# Designing an antibody Fv against a bacterial YCII-related domain-containing protein

This site poses a mixed chemical problem. A binder has to cover aromatic and aliphatic side chains while also accommodating nearby charges of both signs and a largely polar loop with a proline in it. The target is a bacterial YCII-related domain-containing protein, and the sequence may be just one domain of it. All structures and binding outcomes here are computed, and none is measured.

Target sequence: MFVLLLKFSDNKAQAVQFMDGHKAWIQRGLQDGIFLLIGSLQPNRGGGILAHNTTLSDLERRVRDDPFVAEKVVTAEILEITPTMADTRLEFLLG

Starting Fv: VH: QITLKESGPTLVKPTQTLTLTCTFSGFSDDPAFVQDSWIRQPPGKALEWLASIDWEDGKHYNPSLKSRLTVTKDTSKNQVVLTMTNMDPVDTATYYCARDRLGEEVYWGQGTLVTVSS VL: DIQMTQSPSSLSTSVGDRVTITCRASQDIDDDLAWYQQKPGKAPKLLIYDATKLKSGVASRFSGSGSGTDFTFTISSLQPEDVATYFCQQQNRYPLTFGQGTKLEIK

Computed backbone of the complex, before any changes:
């Protein structure tokens, strides 16, 4: 499972211009069953996504298709987590 | 043409609840990445952030005051409202509202002085 | 909480002089720092955002530098209209916090 951090960059002012494409990209990730959770990094630092059912290389390729990443509105960082303990509501992540 | 206007009482008594309204005019309809904040400045002292509410209805409060603060918005009226309970003379300050988009488009109201006195 | 320590607290200098004001953050805040100008009886006005970026419409004599914990605000040549109090603000973590301000006066 992965934590995807999409941190605003020096080009963040362009976010409004590319927002529709970014939203469509998020929806595709949800529809494909890859994105579990999407939220905002606080305060106004960008976005965060929990991803699963993918490989690192496939996720890296998916991330490059985000208009925010392609236009350098954000920089992407991917952290891999191997789940070892979970709340009962999230036990499906363990295996 | 872009304006923010703070409105509410200028004199409150200790223990009373303060309600301040910020009314926004002249802004675009696009809410993306907008964050609205309340900030106060006691006479001769530093600015103190109180609360923020963002375009996704995320609410954030200064933890030293969190039990006393509520921020809400009414997008149909272009308003953001701050409520602060149990006012004390040390809360005497100029109260500002501000709108920020991505740290780059930043607007402040002129502020309203609220005096807390018997 | 991230404490912003600003210095000096006041400064008196001459028209045309270079002015330097510093802010230190108690923790690394990357470049999430703004500089504001506040004239008596007025709201703060944004001059510099993201530590170094000049807000559109702000005079080029104003500049900012630094990242991490140490930040500098500079007026390259002081003008009479620059008499004000100047504040830094960090936007890296809640609660958002401000420096105490620097009161700038002309001799």
């Amino acid at each position: 499972m992965f934590v995807l951090l999409l941190k605003f960059s020096d080009n963040k002012a362009q976010a409004v211009q590319f927002m529709d494409g970014h939203k469509a990209w998020i929806q595709r990730g949800l529809q494909d069953g890859i994105f579990l959770l999407i939220g905002s990094l606080q305060p106004n630092r960008g976005g965060g996504i929990l991803a699963h059912n993918t490989t690192l290389s496939d996720l890296e390729r998916r991330v490059r298709d985000d208009p925010f990443v392609a236009e350098k509105v954000v920089t992407a960082e991917i952290l891999e987590i191997t789940p070892t303990m979970a709340d009962t509501r999230l036990e499906f992540l363990l295996g | 043409q872009i304006t923010l206007k703070e409105s509410g009482p200028t004199l409150v008594k200790p223990t009373q609840t303060l309600t301040l309204t910020c009314t926004f005019s002249g802004f675009s309809d696009d809410p993306a990445f907008v964050q609205d904040s309340w900030i106060r400045q006691p006479p001769g002292k530093a600015l103190e952030w109180l609360a923020s509410i963002d375009w996704e209805d995320g609410k954030h409060y200064n933890p030293s005051l969190k039990s006393r603060l509520t921020v809400t918005k009414d997008t149909s009226k272009n308003q953001v409202v701050l409520t602060m309970t149990n006012m004390d003379p040390v809360d005497t300050a100029t109260y500002y509202c501000a709108r920020d988009r991505l740290g780059e488009e930043v607007y402040w109201g002129q502020g309203t002085l609220v005096t807390v006195s018997s | 909480d991230i404490q912003m320590t600003q210095s000096p607290s006041s400064l008196s200098t001459s028209v045309g002089d270079r002015v330097t004001i510093t802010c230190r953050a108690s923790q690394d805040i990357d470049d999430d720092l703004a500089w504001y100008q506040q004239k008596p009886g007025k709201a703060p006005k944004l001059l510099i955002y993201d530590a170094t970026k000049l807000k559109s419409g702000v005079a080029s004599r104003f500049s900012g530098s630094g990242s991490g914990t140490d930040f500098t605000f500079t007026i390259s040549s002081l003008q009479p209209e620059d008499v004000a109090t100047y504040f830094c603000q960090q936007q890296n973590r809640y609660p958002l916090t401000f420096g105490q301000g620097t009161k700038l006066e002309i001799k």

Numbering is sequential along each chain rather than by an antibody scheme. Binder residues are marked VH or VL, and numbered residues without that mark belong to the target.

## The heavy-chain loops and their neighbours

The first mutant combines VH Gln35→Ser in CDR-H1 with VH Arg101→Glu in CDR-H3. Upon these swaps, the complex is predicted to form about as readily as before. The shorter serine loses the glutamine's hydrogen bond to the target's Asn44, and the glutamate gives up a glancing contact with Val16. Elsewhere, VH Glu104 settles against Lys12, while VL Tyr94 loses its hydrogen bond to Gln42. Either those bonds are worth little or the new packing offsets them. The starting design stays.

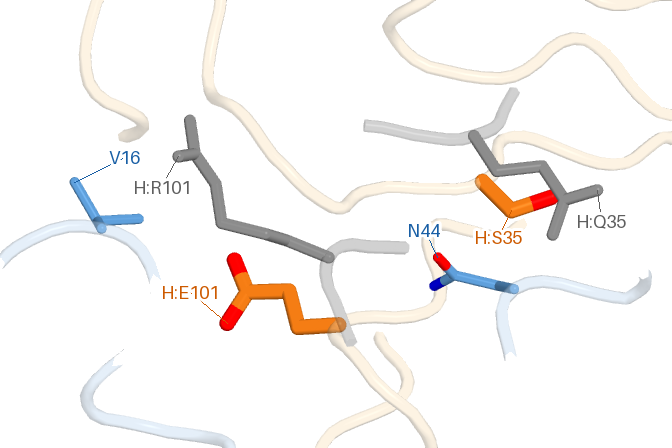
VH Gln35→Ser and VH Arg101→Glu, with old side chains in gray, new ones in orange and the target's Val16 and Asn44 in blue. In every panel, a dashed line is a polar contact in that particular model; the discussion ignores those that don't recur across predictions.

Next, VH Phe33→Val in CDR-H1 comes with VL Asp50→Gly in CDR-L2. The expected effect on affinity is severely detrimental. The phenylalanine normally sits against a hydrophobic patch of Phe8, Ala15, Met19 and Phe68, and the aspartate forms a salt bridge with Lys12. The mutant cannot be placed reliably on the target, so its contacts are unknown. Lost bulk and lost charge are both plausible causes, and neither swap is kept.

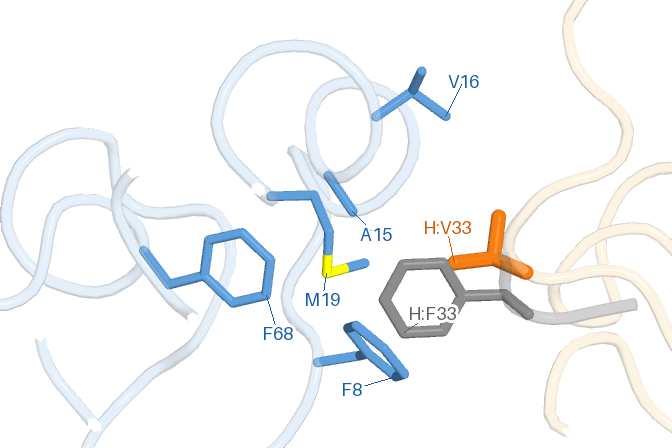
VH Phe33→Val with the target's Phe8, Ala15, Val16, Met19 and Phe68.

## The stretch from Ser40 to Pro43

VL Arg93→Ile, alone in CDR-L3, is flagged as a possible no-op for predicted affinity. Both side chains only graze Pro43, which may be why trading a charge for a branched hydrocarbon matters so little. The arginine stays.

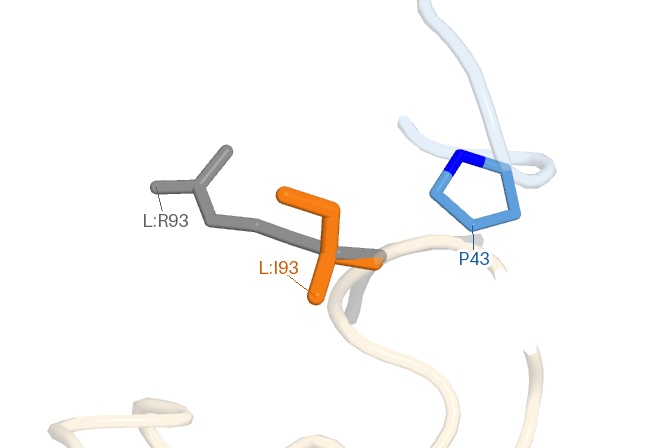
VL Arg93→Ile beside the target's Pro43.

Bearing VL Asp31→Lys in CDR-L1 and VL Leu96→Ile in CDR-L3, the binder is predicted to hold the target with much the same strength. The charge reversal falls at a position with no lasting target contact before or after. The leucine rests on Pro43, whereas isoleucine, which branches closer to the backbone, hardly reaches it. Neither swap is adopted.

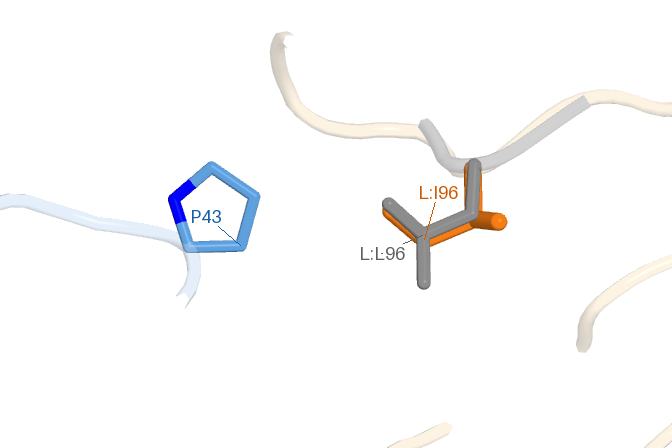
VL Leu96→Ile beside the target's Pro43.

Upon VH Glu56→Gln in CDR-H2, together with VL Asp31→Lys and VL Arg93→Tyr, the modelled complex forms about as readily. Glutamine preserves the glutamate's hydrogen bond to Ser40, suggesting that this contact does not need a charge. VL Lys31 again finds no partner, and the tyrosine skims Pro43 as the arginine does. The start is still the best design so far.

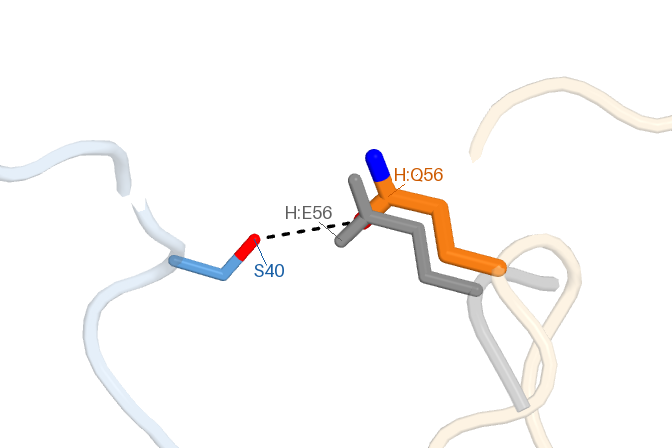
VH Glu56→Gln with the target's Ser40.

## The helical face and the Pro43 loop

The next mutant carries VH Ala32→Tyr in CDR-H1, VL Lys55→Gln in CDR-L2 and VL Leu96→Phe. The predicted effect on affinity is beneficial. Where alanine makes no stable contact, tyrosine lies against Val16, Met19 and Lys23 and hydrogen-bonds to Asp20. A ring tipped with a hydroxyl is a natural match for a helix that mixes greasy and charged groups.

VL Phe96 takes over the packing on Pro43, VL position 55 stays clear of the target, and VH Arg101 now leans on Val16. The tyrosine offers the most visible explanation, but its contribution is not isolated. All three swaps enter the best design so far.

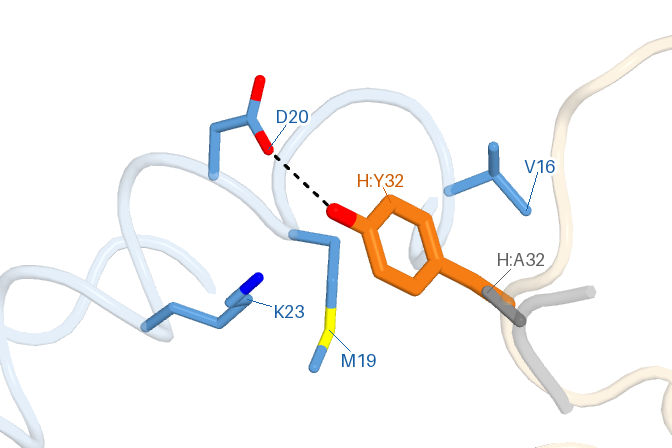
VH Ala32→Tyr with the target's Val16, Met19, Asp20 and Lys23.

On that background, VH Gln35→Arg with VH Arg101→Ser is flagged for a predicted loss of affinity. The glutamine by now only brushes Asn44, and its replacement merely brushes Pro43 and Asn44. The serine gives up the packing on Val16, although VH Phe33 picks that residue up, and VH His60 loses its hydrogen bond to Gln42. Since different swaps at both positions are tolerated in the starting design, a bulky, unpaired charge at VH 35 may be part of the trouble. The pair is dropped.

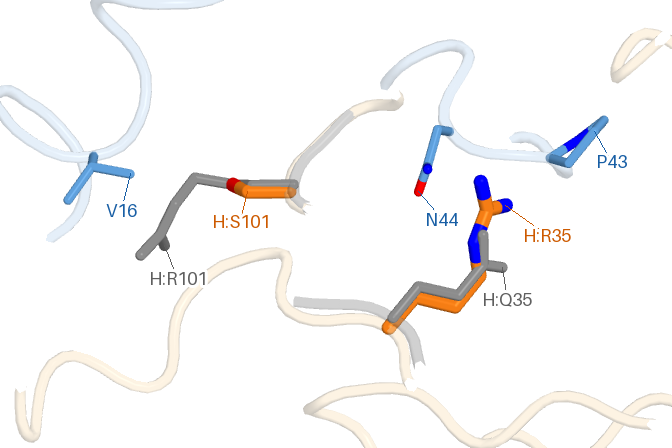
VH Gln35→Arg and VH Arg101→Ser with the target's Val16, Pro43 and Asn44.

## Around Lys12 and the hydrophobic patch

Bearing only VH Glu104→Ile in CDR-H3, the binder is predicted to bind more strongly. Glutamate makes marginal contact with Lys12 and Ala13, while isoleucine packs against both. Lysine has a long hydrocarbon stem beneath its charge, and together with alanine's methyl group it probably offers a good seat for a nonpolar side chain. This swap joins the best design so far.

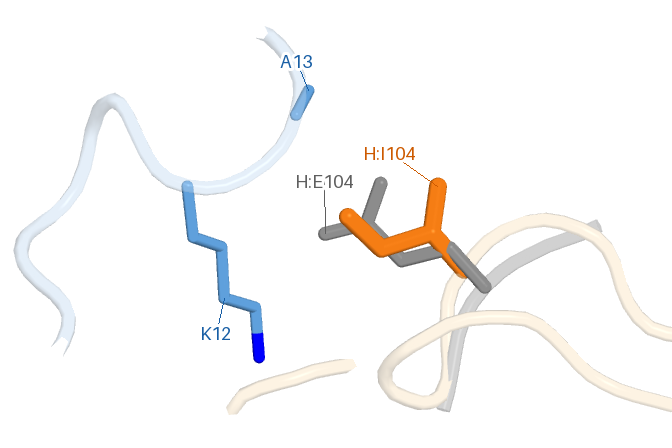
VH Glu104→Ile with the target's Lys12 and Ala13.

Upon VH Tyr32→Met, VL Asp50→Glu and the CDR-L3 swap VL Gln91→Leu, the complex is expected to form far less readily. Methionine retains Met19 but loses Val16, Lys23 and the hydrogen bond to Asp20. The glutamate still pairs with Lys12, yet its longer side chain brings negative charge close to Asp10. The leucine keeps a faint contact with Pro43 and loses one with Arg45. Poorer helix coverage and charge repulsion could both contribute, and the mutant is set aside.

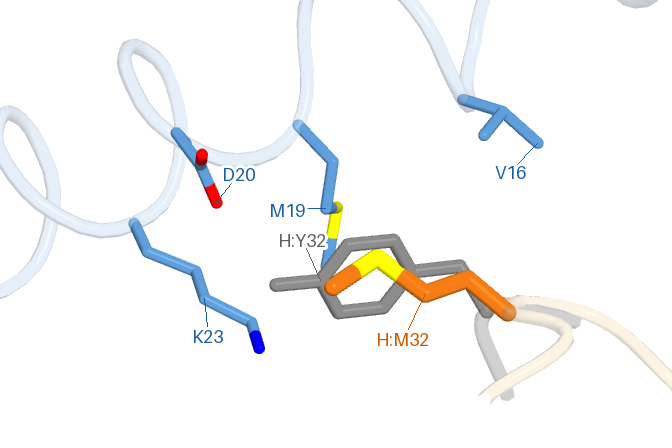
VH Tyr32→Met with the target's Val16, Met19, Asp20 and Lys23.

For VH Phe33→Leu with VL Asp50→Tyr, the computed effect on affinity is detrimental. Leucine holds on to Phe8 and Met19 but misses Ala15 and Phe68. The tyrosine replaces the salt bridge to Lys12 with packing and a hydrogen bond. Its surroundings loosen too: VH Leu102 loses its backbone hydrogen bond to Lys12, VH Ile104 comes off that lysine, and VL Lys53 loses its salt bridge with Asp10. Disruption of this network may explain the loss. Neither swap is kept.

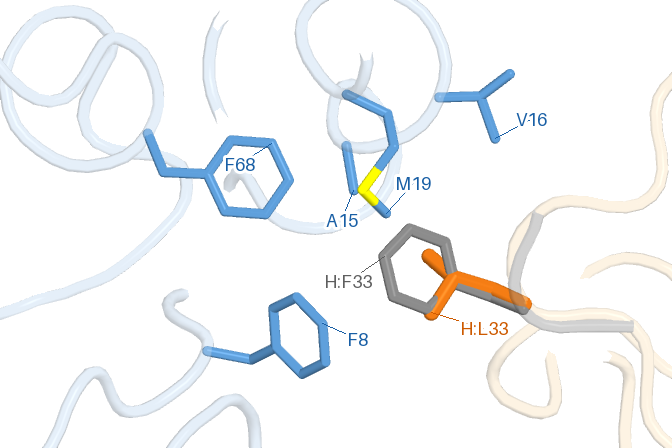
VH Phe33→Leu with the target's Phe8, Ala15, Val16, Met19 and Phe68.

VH Asp100→Ser and VH Ile104→Thr in CDR-H3, combined with VL Asp50→Leu, are flagged for a large drop in predicted affinity. Serine loses a slight contact with Asn44, and threonine keeps Lys12 but not Ala13. The leucine lies against Lys12 without being able to balance its charge, and the salt bridge from VL Lys53 to Asp10 disappears again. VH Gln35 regains its hydrogen bond to Asn44, apparently too little to compensate. The best design so far is unchanged.

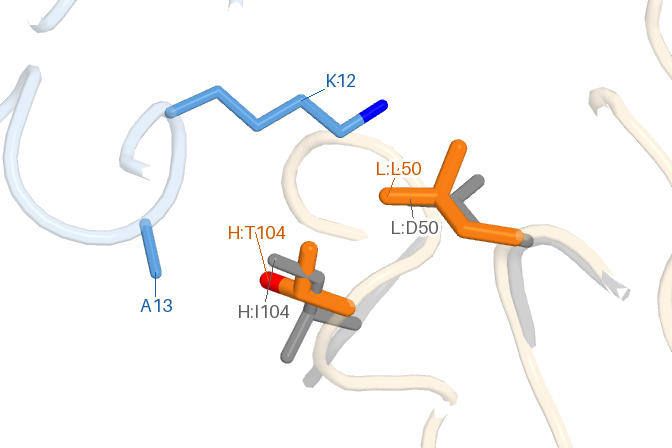
VH Ile104→Thr and VL Asp50→Leu with the target's Lys12 and Ala13.

Bearing VH Ile104→Gln and, in CDR-L3, VL Tyr94→Leu, the binder is expected to bind much less strongly. Glutamine, like the original glutamate, scarcely reaches Lys12 and Ala13. Leucine loses both the tyrosine's hydrogen bond to Gln42 and its packing on Pro43, and the backbone hydrogen bond between VH Leu102 and Lys12 also goes. Separate regions suffer at once, so the blame cannot be divided. Both swaps are discarded.

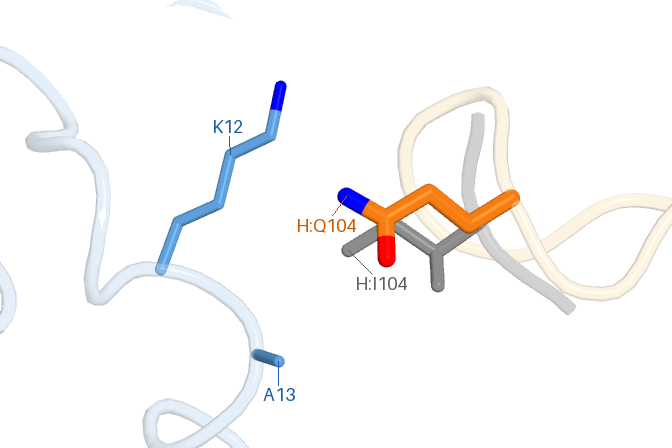
VH Ile104→Gln with the target's Lys12 and Ala13.

Upon VH Phe33→Leu with VH Gly103→Ser in CDR-H3, the complex is predicted to form about as readily. Leucine again covers just Phe8 and Met19, VH position 103 stays out of contact, and VH Tyr32 slips off Lys23. Leucine therefore looks tolerable, which points to VL Asp50→Tyr as the likelier culprit in the earlier pairing. With no gain, neither swap is carried forward.

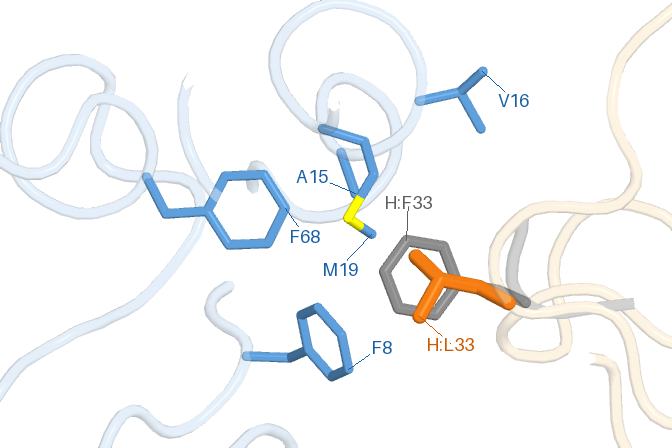
VH Phe33→Leu among the target's Phe8, Ala15, Val16, Met19 and Phe68.

## Gln42 and Arg45

Another mutant combines VH Gly58→Asn in CDR-H2, VL Asp32→Tyr in CDR-L1 and VL Gln91→Leu. Little or no effect on affinity is expected. The tyrosine exchanges a salt bridge with Arg45 for packing and a hydrogen bond. VL Leu91 makes a backbone hydrogen bond with that arginine, and VL Asn92 gains a hydrogen bond to it too. At Gln42, VH Asn58 adds only a light touch, while the packing from VH His60 and the hydrogen bond from VL Tyr94 vanish. Gains and losses may cancel, and the swaps are left out.

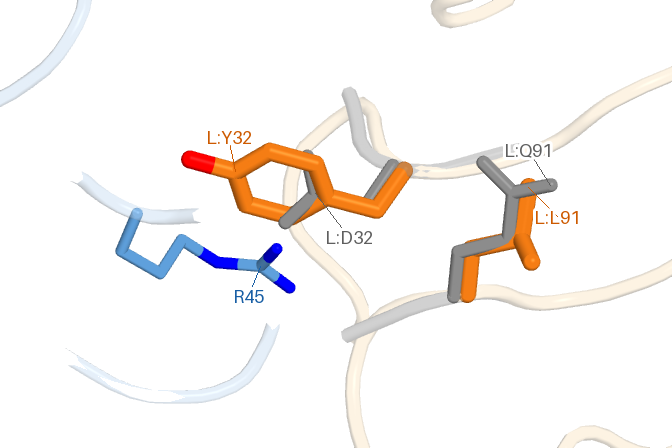
VL Asp32→Tyr and VL Gln91→Leu with the target's Arg45.

VH His60→Phe in CDR-H2 is flagged as probably neutral for modelled affinity. Either ring rests against Gln42, so histidine's polar atoms seem to add little in this background. The histidine stays.

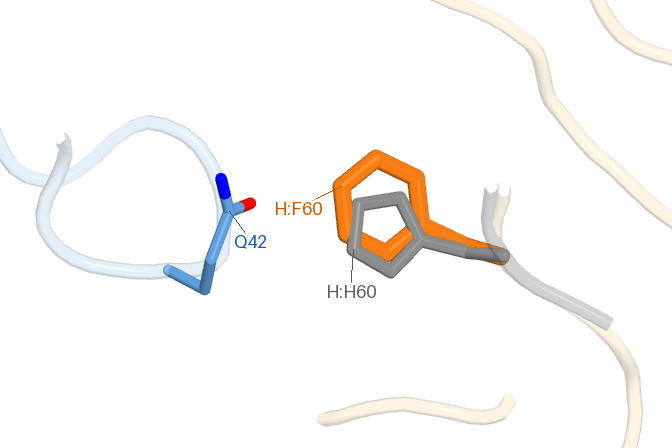
VH His60→Phe beside the target's Gln42.

Bearing VH Asp30→Asn in CDR-H1 and VL Asn92→Arg in CDR-L3, the binder is predicted to bind more strongly. VH position 30 only grazes Val16 either way. The new arginine trades a backbone hydrogen bond with Arg45 for packing against it, bringing like charges together. VH Tyr32 adds packing on Asp20, while VH Arg101 stops packing on Val16 and VL Asp32 loses its salt bridge with Arg45. Arginines can stack despite their charge, but these contacts do not clearly explain the gain or assign it to one swap. Both are kept.

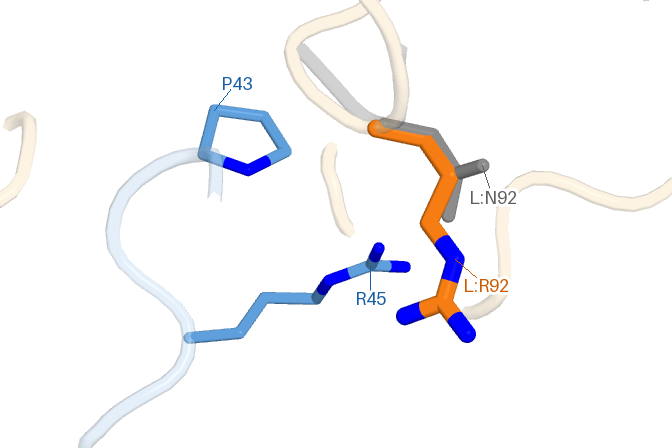
VL Asn92→Arg with the target's Pro43 and Arg45.

## The whole interface

That mutant is the best overall, with a confidently modelled interface and far better predicted binding than the start. It carries VH Asp30→Asn, VH Ala32→Tyr, VH Glu104→Ile, VL Lys55→Gln, VL Asn92→Arg and VL Leu96→Phe.

Final Fv: VH: QITLKESGPTLVKPTQTLTLTCTFSGFSDNPYFVQDSWIRQPPGKALEWLASIDWEDGKHYNPSLKSRLTVTKDTSKNQVVLTMTNMDPVDTATYYCARDRLGIEVYWGQGTLVTVSS VL: DIQMTQSPSSLSTSVGDRVTITCRASQDIDDDLAWYQQKPGKAPKLLIYDATKLQSGVASRFSGSGSGTDFTFTISSLQPEDVATYFCQQQRRYPFTFGQGTKLEIK

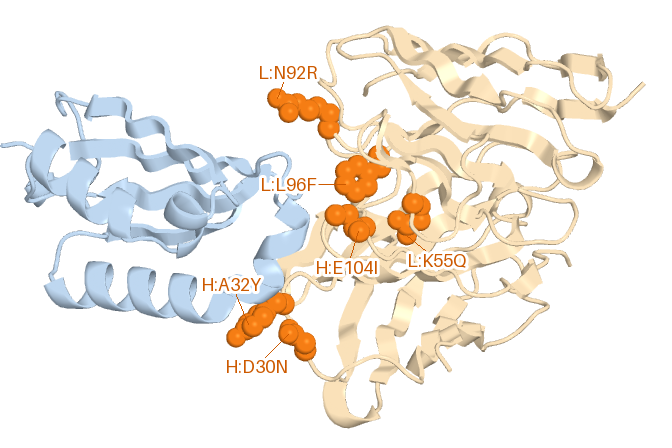
The final complex, with the target in pale blue, the binder in pale orange and the side chains that differ from the start as orange spheres.

## What this target wants

The predictions favor meeting both the charge and the hydrocarbon of Lys12. That means aspartate at VL 50, with VH Leu102 and VH Ile104 packed alongside and VL Lys53 paired with Asp10. The isoleucine is the only improvement traced to a single swap. On the helix and hydrophobic patch, they favor tyrosine at VH 32 and a sizeable nonpolar residue at VH 33, where leucine appears able to stand in for phenylalanine. VH Trp55 also covers Met19, though it is never varied.

Along the loop, the favored design sets VL Tyr94 and VL Phe96 against Pro43 and offers Ser40 a hydrogen-bonding partner at VH 56. VL 31, VL 93 and VH 60 tolerate the alternatives tried, and Arg45 does not seem to require a salt bridge.

Above all, the predictions argue against replacing VL Asp50, even with glutamate. Every mutant that does so fares worse, although each carries other swaps too. With the same caveat, they discourage polar side chains at VH 104, valine at VH 33, arginine at VH 35, and giving up the tyrosines at VH 32 and VL 94.